The target is SAMN05216323_106718, a UPF0102 family protein from Bacteroidota. The site of interest combines a helical face, where charged and nonpolar side chains lie side by side, with a neighboring loop and strand.

Target sequence: MDARFELGKVGEAKALEFLVANHFEILETNWLHGHKELDIVARKDGLIHVVEVKTRASAYHEEPKEAVNRRKQKNIVEAADAFIVKHKLLEEVQFDIVSIVIEPVTGKMELEYIPDAFYPGL

The binder is a 120-residue nanobody with three binding loops, CDR1 to CDR3, and at the outset it has no reliable placement on the target.

Starting sequence: QVQLVESGGGLVQAGGSLRLSCAASGSTFYIIAMGWYRQAPGKQREVVATSFLSGGINYADSVKGRFTISRDNDKNTVDLQMNNLKPEDTADYYCRALALSRGAGAPYYWGQGTQVTVSS

Backbone model:
């Protein structure tokens, strides 16, 4: 009975668990600003981390590693700016990726944390 | 919405034991972590122990070997067994849950707190 909704939820849960276990303070999850969404906003070591969570099942023809595309990066940066302004935060912002690949047969998860994965464009 | 109800606080002699319990209730929720924090008068609130849904556990250095956290996922409860208590363990103890939410998250939920006093 599991849908794709369940796969994404499991991935977000795993990402949050990883972040908390590594002493991040979670400030927000699934924050909406217009049509844009921030997956996780967290704080650690004087930085605000805007964390994008990518979850996929491994498949026979796996894609090469993929970055967040330029349009999505722009949307994340704009939403992050709105978040910073709304909450009057002063810390520098870092954009990270947590990539989770789930083996469909075993259910085993592989998590990769990619700090500082992209930068605000000009 | 997640509600947290703590129990088990009180007055205990140094060297004694106390068991705190916290039960989470509410509508459908997906709790990633449950744990205990404490705040002594004039001090900052500090983490005591955290139990993760995956089974991972973290303890503050000051309580390792004396305190044991346990979680019952079927009942959505987390207990803190506190042994060999010391006067410096005197504090308000707070249960905290991190729950996965949709759309607009205050990701943390706090209990009302329960007072623990350890007398010498």
């Amino acid at each position: 009975m599991d849908a794709r909704f369940e796969l994404g939820k499991v991935g977000e849960a795993k990402a949050l668990e990883f972040l908390v276990a590594n002493h991040f303070e979670i400030l927000e999850t699934n924050w909406l600003h217009g049509h844009k969404e921030l997956d996780i906003v967290a704080r650690k070591d004087g930085l605000i981390h805007v964390v994008e969570v990518k979850t996929r099942a491994s498949a026979y023809h796996e894609e090469p590693k993929e970055a967040v595309n330029r349009r999505k990066q722009k949307n994340i940066v704009e939403a992050a700016d709105a978040f910073i302004v709304k909450h009057k935060l002063l810390e520098e912002v870092q954009f990270d990726i947590v990539s989770i690949v789930i083996e469909p047969v075993t259910g085993k998860m592989e998590l990769e944390y990619i700090p500082d994965a992209f930068y605000p464009g000009l | 919405q997640v509600q947290l109800v703590e129990s088990g606080g009180g007055l205990v002699q140094a060297g004694g034991s106390l068991r705190l319990s916290c039960a989470a209730s509410g509508s459908t929720f997906y709790i990633i972590a449950m744990g205990w924090y404490r705040q002594a008068p004039g001090k900052q609130r500090e983490v005591v122990a955290t139990s993760f849904l995956s089974g991972g556990i973290n303890y503050a250095d000051s309580v390792k070997g004396r305190f044991t956290i346990s979680r019952d996922n079927d009942k959505n409860t987390v207990d803190l067994q506190m042994n060999n208590l010391k006067p410096e363990d005197t504090a308000d103890y707070y249960c905290r849950a991190l729950a996965l939410s949709r759309g607009a998250g205050a990701p943390y939920y706090w209990g009302q707190g329960t007072q623990v006093t350890v007398s010498s």

All structures and binding effects described here are computed predictions, and none has been measured. Numbering runs sequentially along each chain and follows no antibody scheme. Each round changes the parent sequence, meaning the best binder so far. Target residues are always identified as such, and all others belong to the binder.

## Round 1: Asn58

When you put glutamine in place of Asn58, predicted affinity rises. The binder now settles into a defined position, with Gln58 of CDR2 resting against the target's Ala21 and hydrogen-bonding to its backbone. Glutamine carries the same amide as asparagine on a longer stem, so the extra reach probably allows this bond. The change is kept.

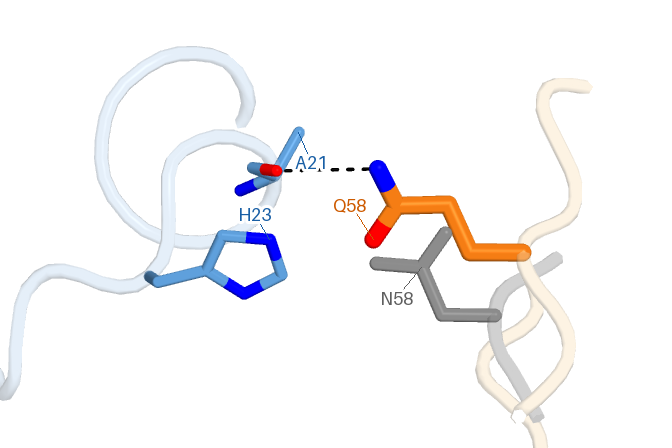
Glutamine in place of Asn58 near target Ala21 and His23, with the old side chain gray, the new one orange and target residues blue. The close-ups each come from a single predicted structure, whose polar contacts are dashed; the discussion ignores those that don't recur across predictions.

## Round 2: Leu53 and Gly105

Applied to the parent sequence, phenylalanine in place of Leu53 with glutamate in place of Gly105 is predicted to be roughly binding-neutral. Position 53 in CDR2 still only grazes the target's Glu17, and position 105 in CDR3 keeps its backbone hydrogen bond to the target's Glu28. Neither new side chain finds a new partner, and the parent sequence stands.

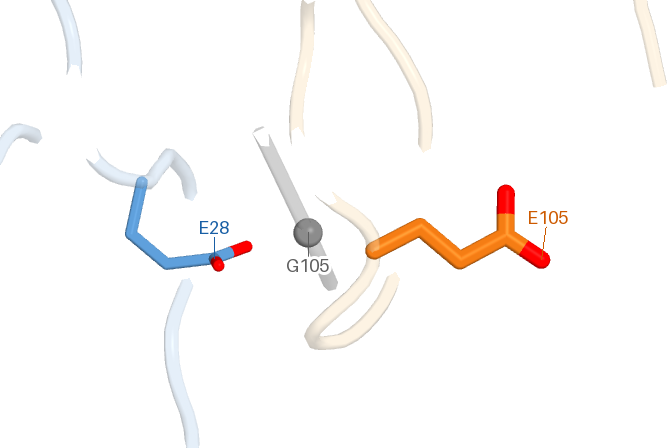
Glutamate in place of Gly105, with target Glu28.

## Round 3: Ser54 and Leu100

Should alanine in place of Ser54 and phenylalanine in place of Leu100 be adopted, the target is expected to be held far more weakly. In the parent, Ser54 of CDR2 hydrogen-bonds to the target's Glu17 through both backbone and side chain, while Leu100 of CDR3 lies against the target's Glu12, Ala13 and Leu16. The variant has no reliable placement. The lost hydroxyl, the bulkier ring or both could be responsible, and neither change is kept.

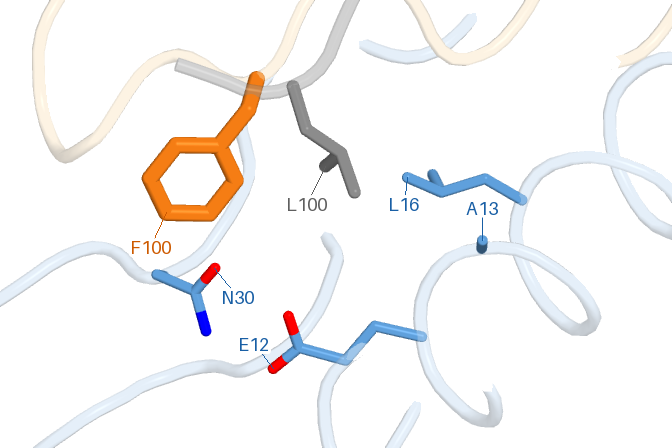
Phenylalanine in place of Leu100, with target Glu12, Ala13, Leu16 and Asn30.

## Round 4: Tyr30

When you put isoleucine in place of Tyr30, predicted affinity holds about level. This CDR1 position gives up contact with the target's Ala13 and instead meets the target's Met1 and Phe5. One nonpolar contact seems to be traded for another of similar worth, and the parent sequence is unchanged.

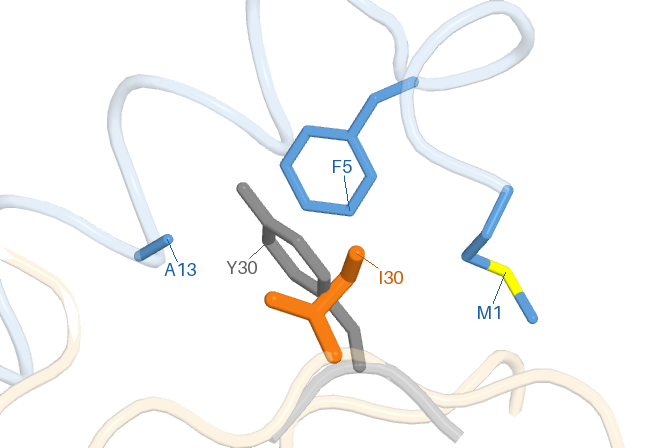
Isoleucine in place of Tyr30, with target Met1, Phe5 and Ala13.

## Round 5: Phe52

Applied to the parent sequence, threonine in place of Phe52 strongly disfavors modelled binding. The CDR2 phenyl ring covers Glu17, Val20 and Ala21 on the target helix, and with threonine no dependable complex emerges. A small, partly polar side chain probably cannot cover this largely nonpolar patch. Phe52 stays.

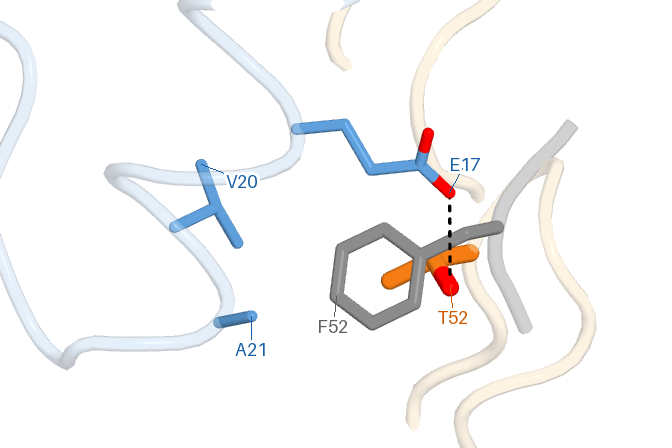
Threonine in place of Phe52, with target Glu17, Val20 and Ala21.

## Round 6: Leu98

Should threonine be adopted in place of Leu98, the predicted hold on the target becomes much weaker. Leu98 of CDR3 only brushes the target's Leu16 and Val20, yet the variant loses its defined position. Such light contacts do not explain so large a loss, though leucine may support the shape of the binder's own loops. The change is dropped.

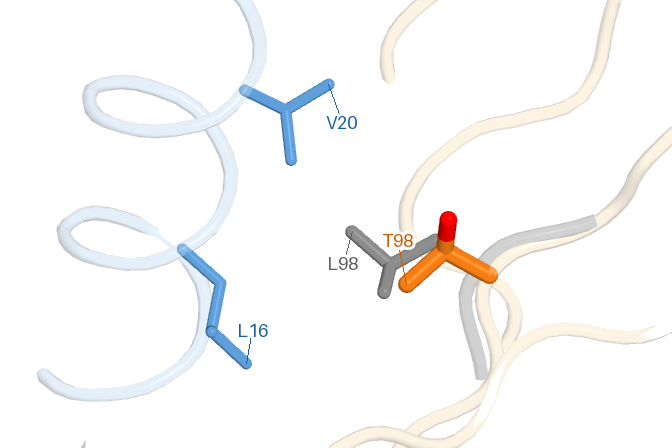
Threonine in place of Leu98, laid onto the parent's pose, with target Leu16 and Val20.

## Round 7: Leu98 again

When you put methionine in place of Leu98, computed affinity falls sharply. Leucine's light contact with the target's Leu16 and Val20 again gives way to an uncertain placement. Since methionine is also nonpolar and similar in size, the position appears to depend on shape as well as hydrophobicity. Leucine is retained.

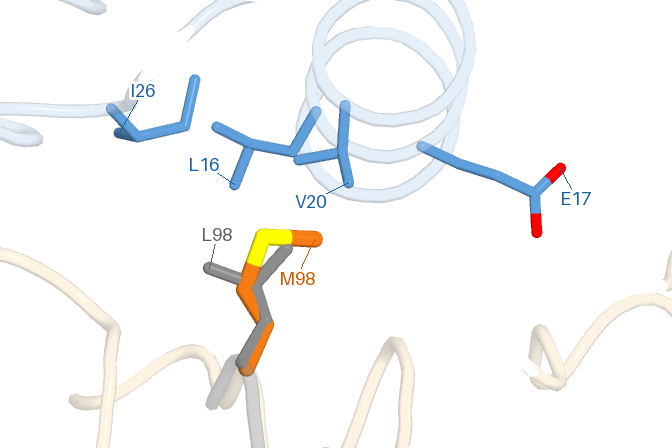
Methionine in place of Leu98, with target Leu16, Glu17, Val20 and Ile26.

## Round 8: Gly105

Applied to the parent sequence, valine in place of Gly105 is predicted to disfavor binding. The backbone hydrogen bond to the target's Glu28 fades to a glancing contact. Glutamate preserves that bond in round 2, so a side chain as such seems tolerable. The likelier difficulty is valine's branch at the beta carbon, which restricts the backbone. Glycine remains.

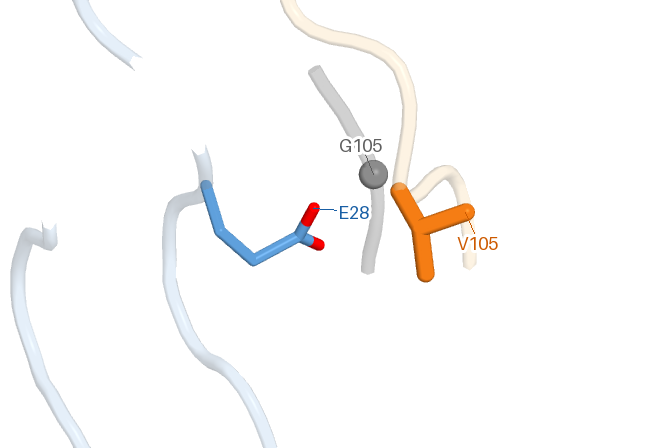
Valine in place of Gly105, with target Glu28.

## Round 9: Gln58

Should methionine be adopted in place of Gln58, the target is expected to be held more weakly. Methionine still rests on the target's Ala21, but it has no amide to hydrogen-bond with that residue's backbone. This supports the idea that the polar bond underlies the gain in round 1. Gln58 stays.

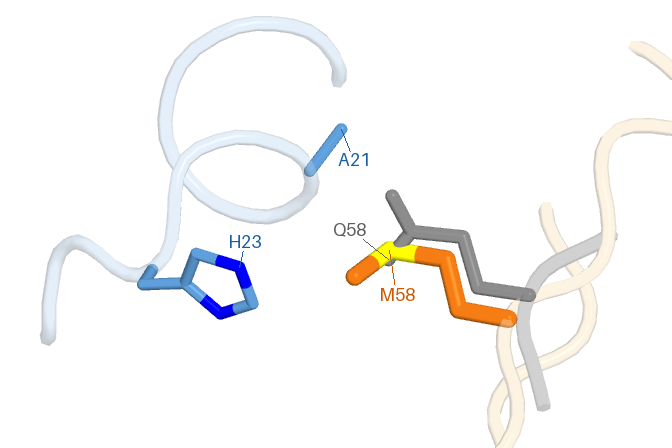
Methionine in place of Gln58, with target Ala21 and His23.

## Round 10: Pro107

When you put aspartate in place of Pro107, predicted affinity rises. The CDR3 proline leans on the target's Ile26, whereas aspartate has no lasting contact with the target. Elsewhere, Phe29 of CDR1 comes to lie against the target's Lys9. The benefit therefore looks indirect, perhaps because removing proline's rigid ring lets the binder resettle. Asp107 joins the parent sequence.

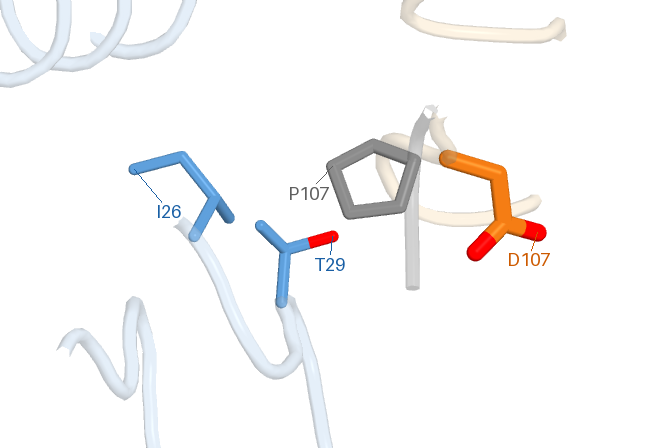
Aspartate in place of Pro107, with target Ile26 and Thr29.

## Round 11: Leu53

Applied to the new parent sequence, threonine in place of Leu53 disfavors modelled binding. In this parent, position 53 has a backbone hydrogen bond to the target's Glu17. Threonine leaves only a faint contact there, and Phe29 also parts from the target's Lys9. A short, beta-branched residue may shift CDR2 enough to disturb the neighboring loop. The change is set aside.

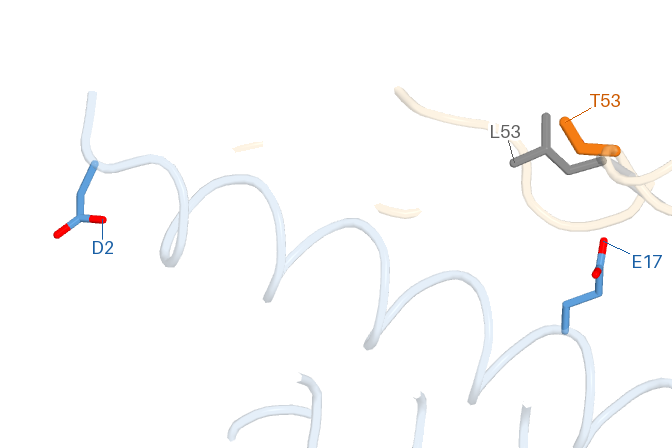
Threonine in place of Leu53, with target Asp2 and Glu17.

## Round 12: Leu98 revisited

Should isoleucine be adopted in place of Leu98, the target is predicted to be held far more weakly. Leucine now skims the target's Val20 and Ile26, while its isomer yields no settled complex. The two differ only in where they branch, which strengthens the inference that leucine's exact shape matters. Leu98 stays.

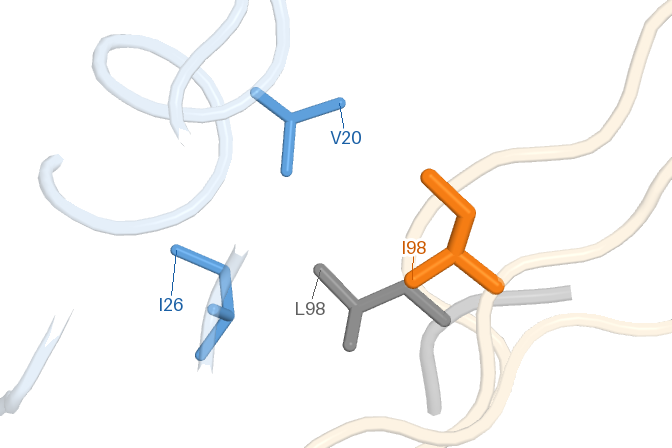
Isoleucine in place of Leu98, with target Val20 and Ile26.

## Round 13: Ile32

When you put leucine in place of Ile32, computed affinity drops steeply. Ile32 of CDR1 nestles against Ala13, Leu16 and Glu17 on adjacent turns of the target helix, and the variant cannot be placed with confidence. Size and hydrophobicity hardly change, so a close steric fit is the probable requirement. Isoleucine is retained.

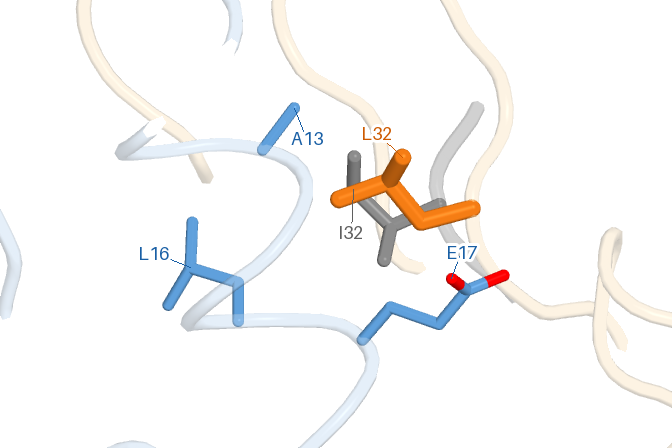
Leucine in place of Ile32, with target Ala13, Leu16 and Glu17.

## Round 14: Gly105 and Tyr108

Applied together, histidine in place of Gly105 and methionine in place of Tyr108 strongly disfavor predicted binding. Gly105 now just brushes the target's Thr29 and Asn30, while Tyr108, also in CDR3, lies on the target's Ile26 and hydrogen-bonds to its backbone. The variant has no dependable position. Losing tyrosine's attachment to the strand is a plausible cause, but histidine may contribute too. Both changes are dropped.

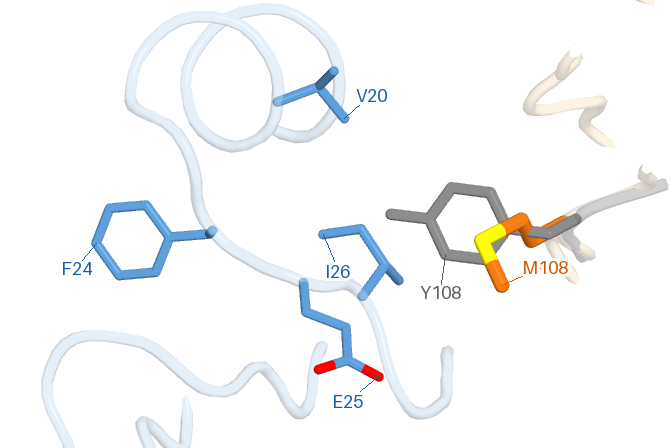
Methionine in place of Tyr108, with target Val20, Phe24, Glu25 and Ile26.

## Round 15: Ala104

Should glycine be adopted in place of Ala104, the target is expected to be held more tightly. Alanine scarcely reaches the target's Lys9, whereas glycine forms a backbone hydrogen bond to it. Glycine's wider range of backbone angles may let CDR3 turn a carbonyl toward the lysine. Gly104 is carried forward.

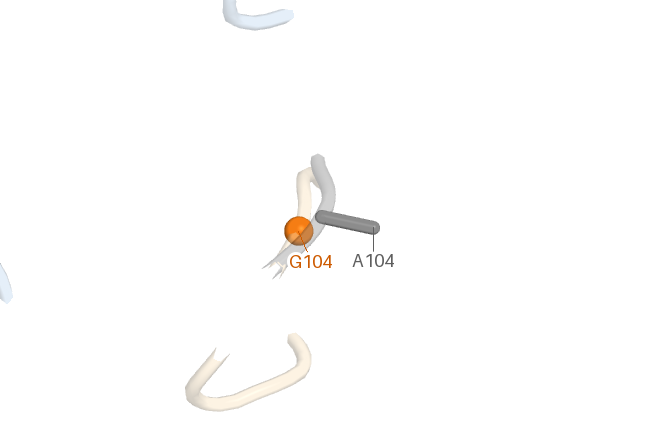
Glycine in place of Ala104, with no target residue close enough to be drawn.

## Round 16: Gly105 again

When you put threonine in place of Gly105, predicted affinity falls. Position 105 still grazes the target's Thr29 and Asn30, but the backbone hydrogen bonds around it rearrange. Ser101 and Gly104 release the target's Lys9, Arg102 bonds to it instead, and Gly104 turns to the target's Thr29 and Asn30. As with valine, beta branching seems to distort the loop, and the new bonds apparently do not compensate. Glycine remains.

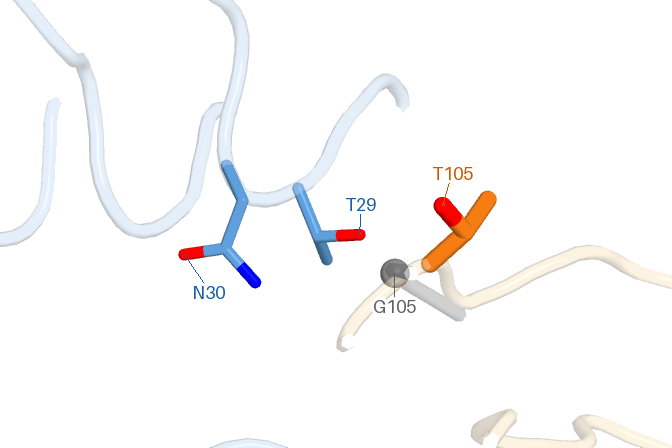
Threonine in place of Gly105, with target Thr29 and Asn30.

## Round 17: Tyr30 and Leu53

Applied to the parent sequence, isoleucine in place of Tyr30 with tyrosine in place of Leu53 favors modelled binding. Tyr30 lies against the target's Lys9, Val10 and Ala13, whereas isoleucine only brushes that alanine. Position 53 keeps its backbone hydrogen bond to the target's Glu17. These contacts do not explain the gain. Ile30 alone is about neutral in round 4, but in a different parent, so neither change can take sole credit. Both are kept.

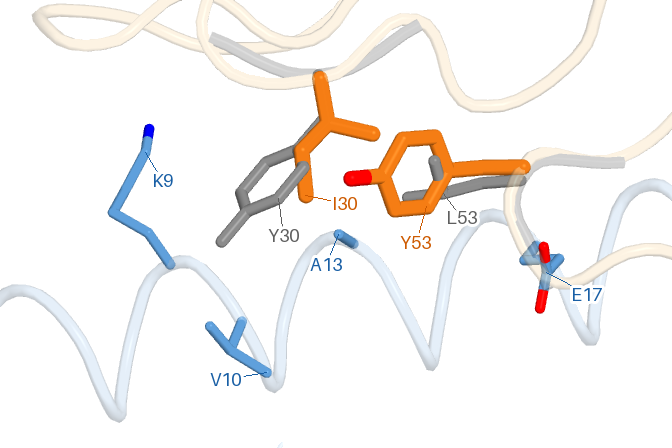
Isoleucine in place of Tyr30 and tyrosine in place of Leu53, with target Lys9, Val10, Ala13 and Glu17.

## The resulting design

The best design carries Ile30, Tyr53, Gln58, Gly104 and Asp107. It is predicted to bind far better than the starting nanobody, and its interface is modelled with confidence.

Final sequence: QVQLVESGGGLVQAGGSLRLSCAASGSTFIIIAMGWYRQAPGKQREVVATSFYSGGIQYADSVKGRFTISRDNDKNTVDLQMNNLKPEDTADYYCRALALSRGGGADYYWGQGTQVTVSS

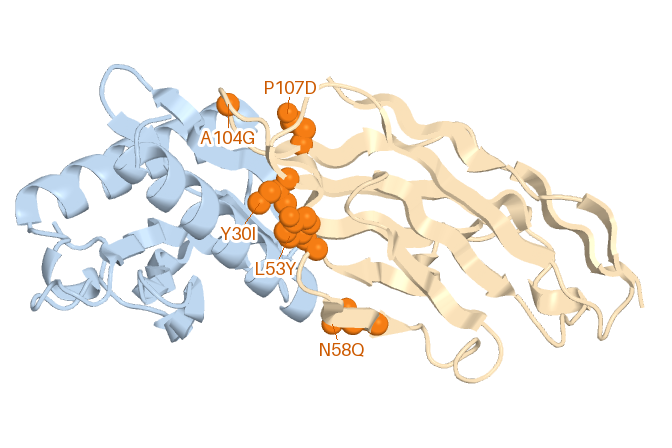
The whole final complex, with the target pale blue, the binder pale orange and the side chains that differ from the start as orange spheres.

## What this target wants from a binder

The predictions favor closely fitted nonpolar side chains along the target helix: isoleucine at binder position 32, phenylalanine at 52 and, on less direct evidence, leucine at 100. Hydrogen bonds surround this core, mostly involving backbone atoms. Gln58 offers its amide to the target's Ala21, while Tyr53 and Ser54 engage the target's Glu17. Ser101 and Gly104 bond to the target's Lys9, against which Phe29 also rests. On the strand, Tyr108 meets the target's Ile26 and Ala106 the target's Thr29. Ser54 and Tyr108 look worth preserving, although, like Leu100, they are changed only in paired rounds.

Within CDR3, the predictions also favor leucine at 98, glycine at 104 and 105, and aspartate over proline at 107. They disfavor threonine at 52 or 53, beta-branched residues at 105 and loss of the amide at 58. At 32 and 98, even an exchange between leucine and isoleucine is best avoided, because it carries a large predicted cost in binding.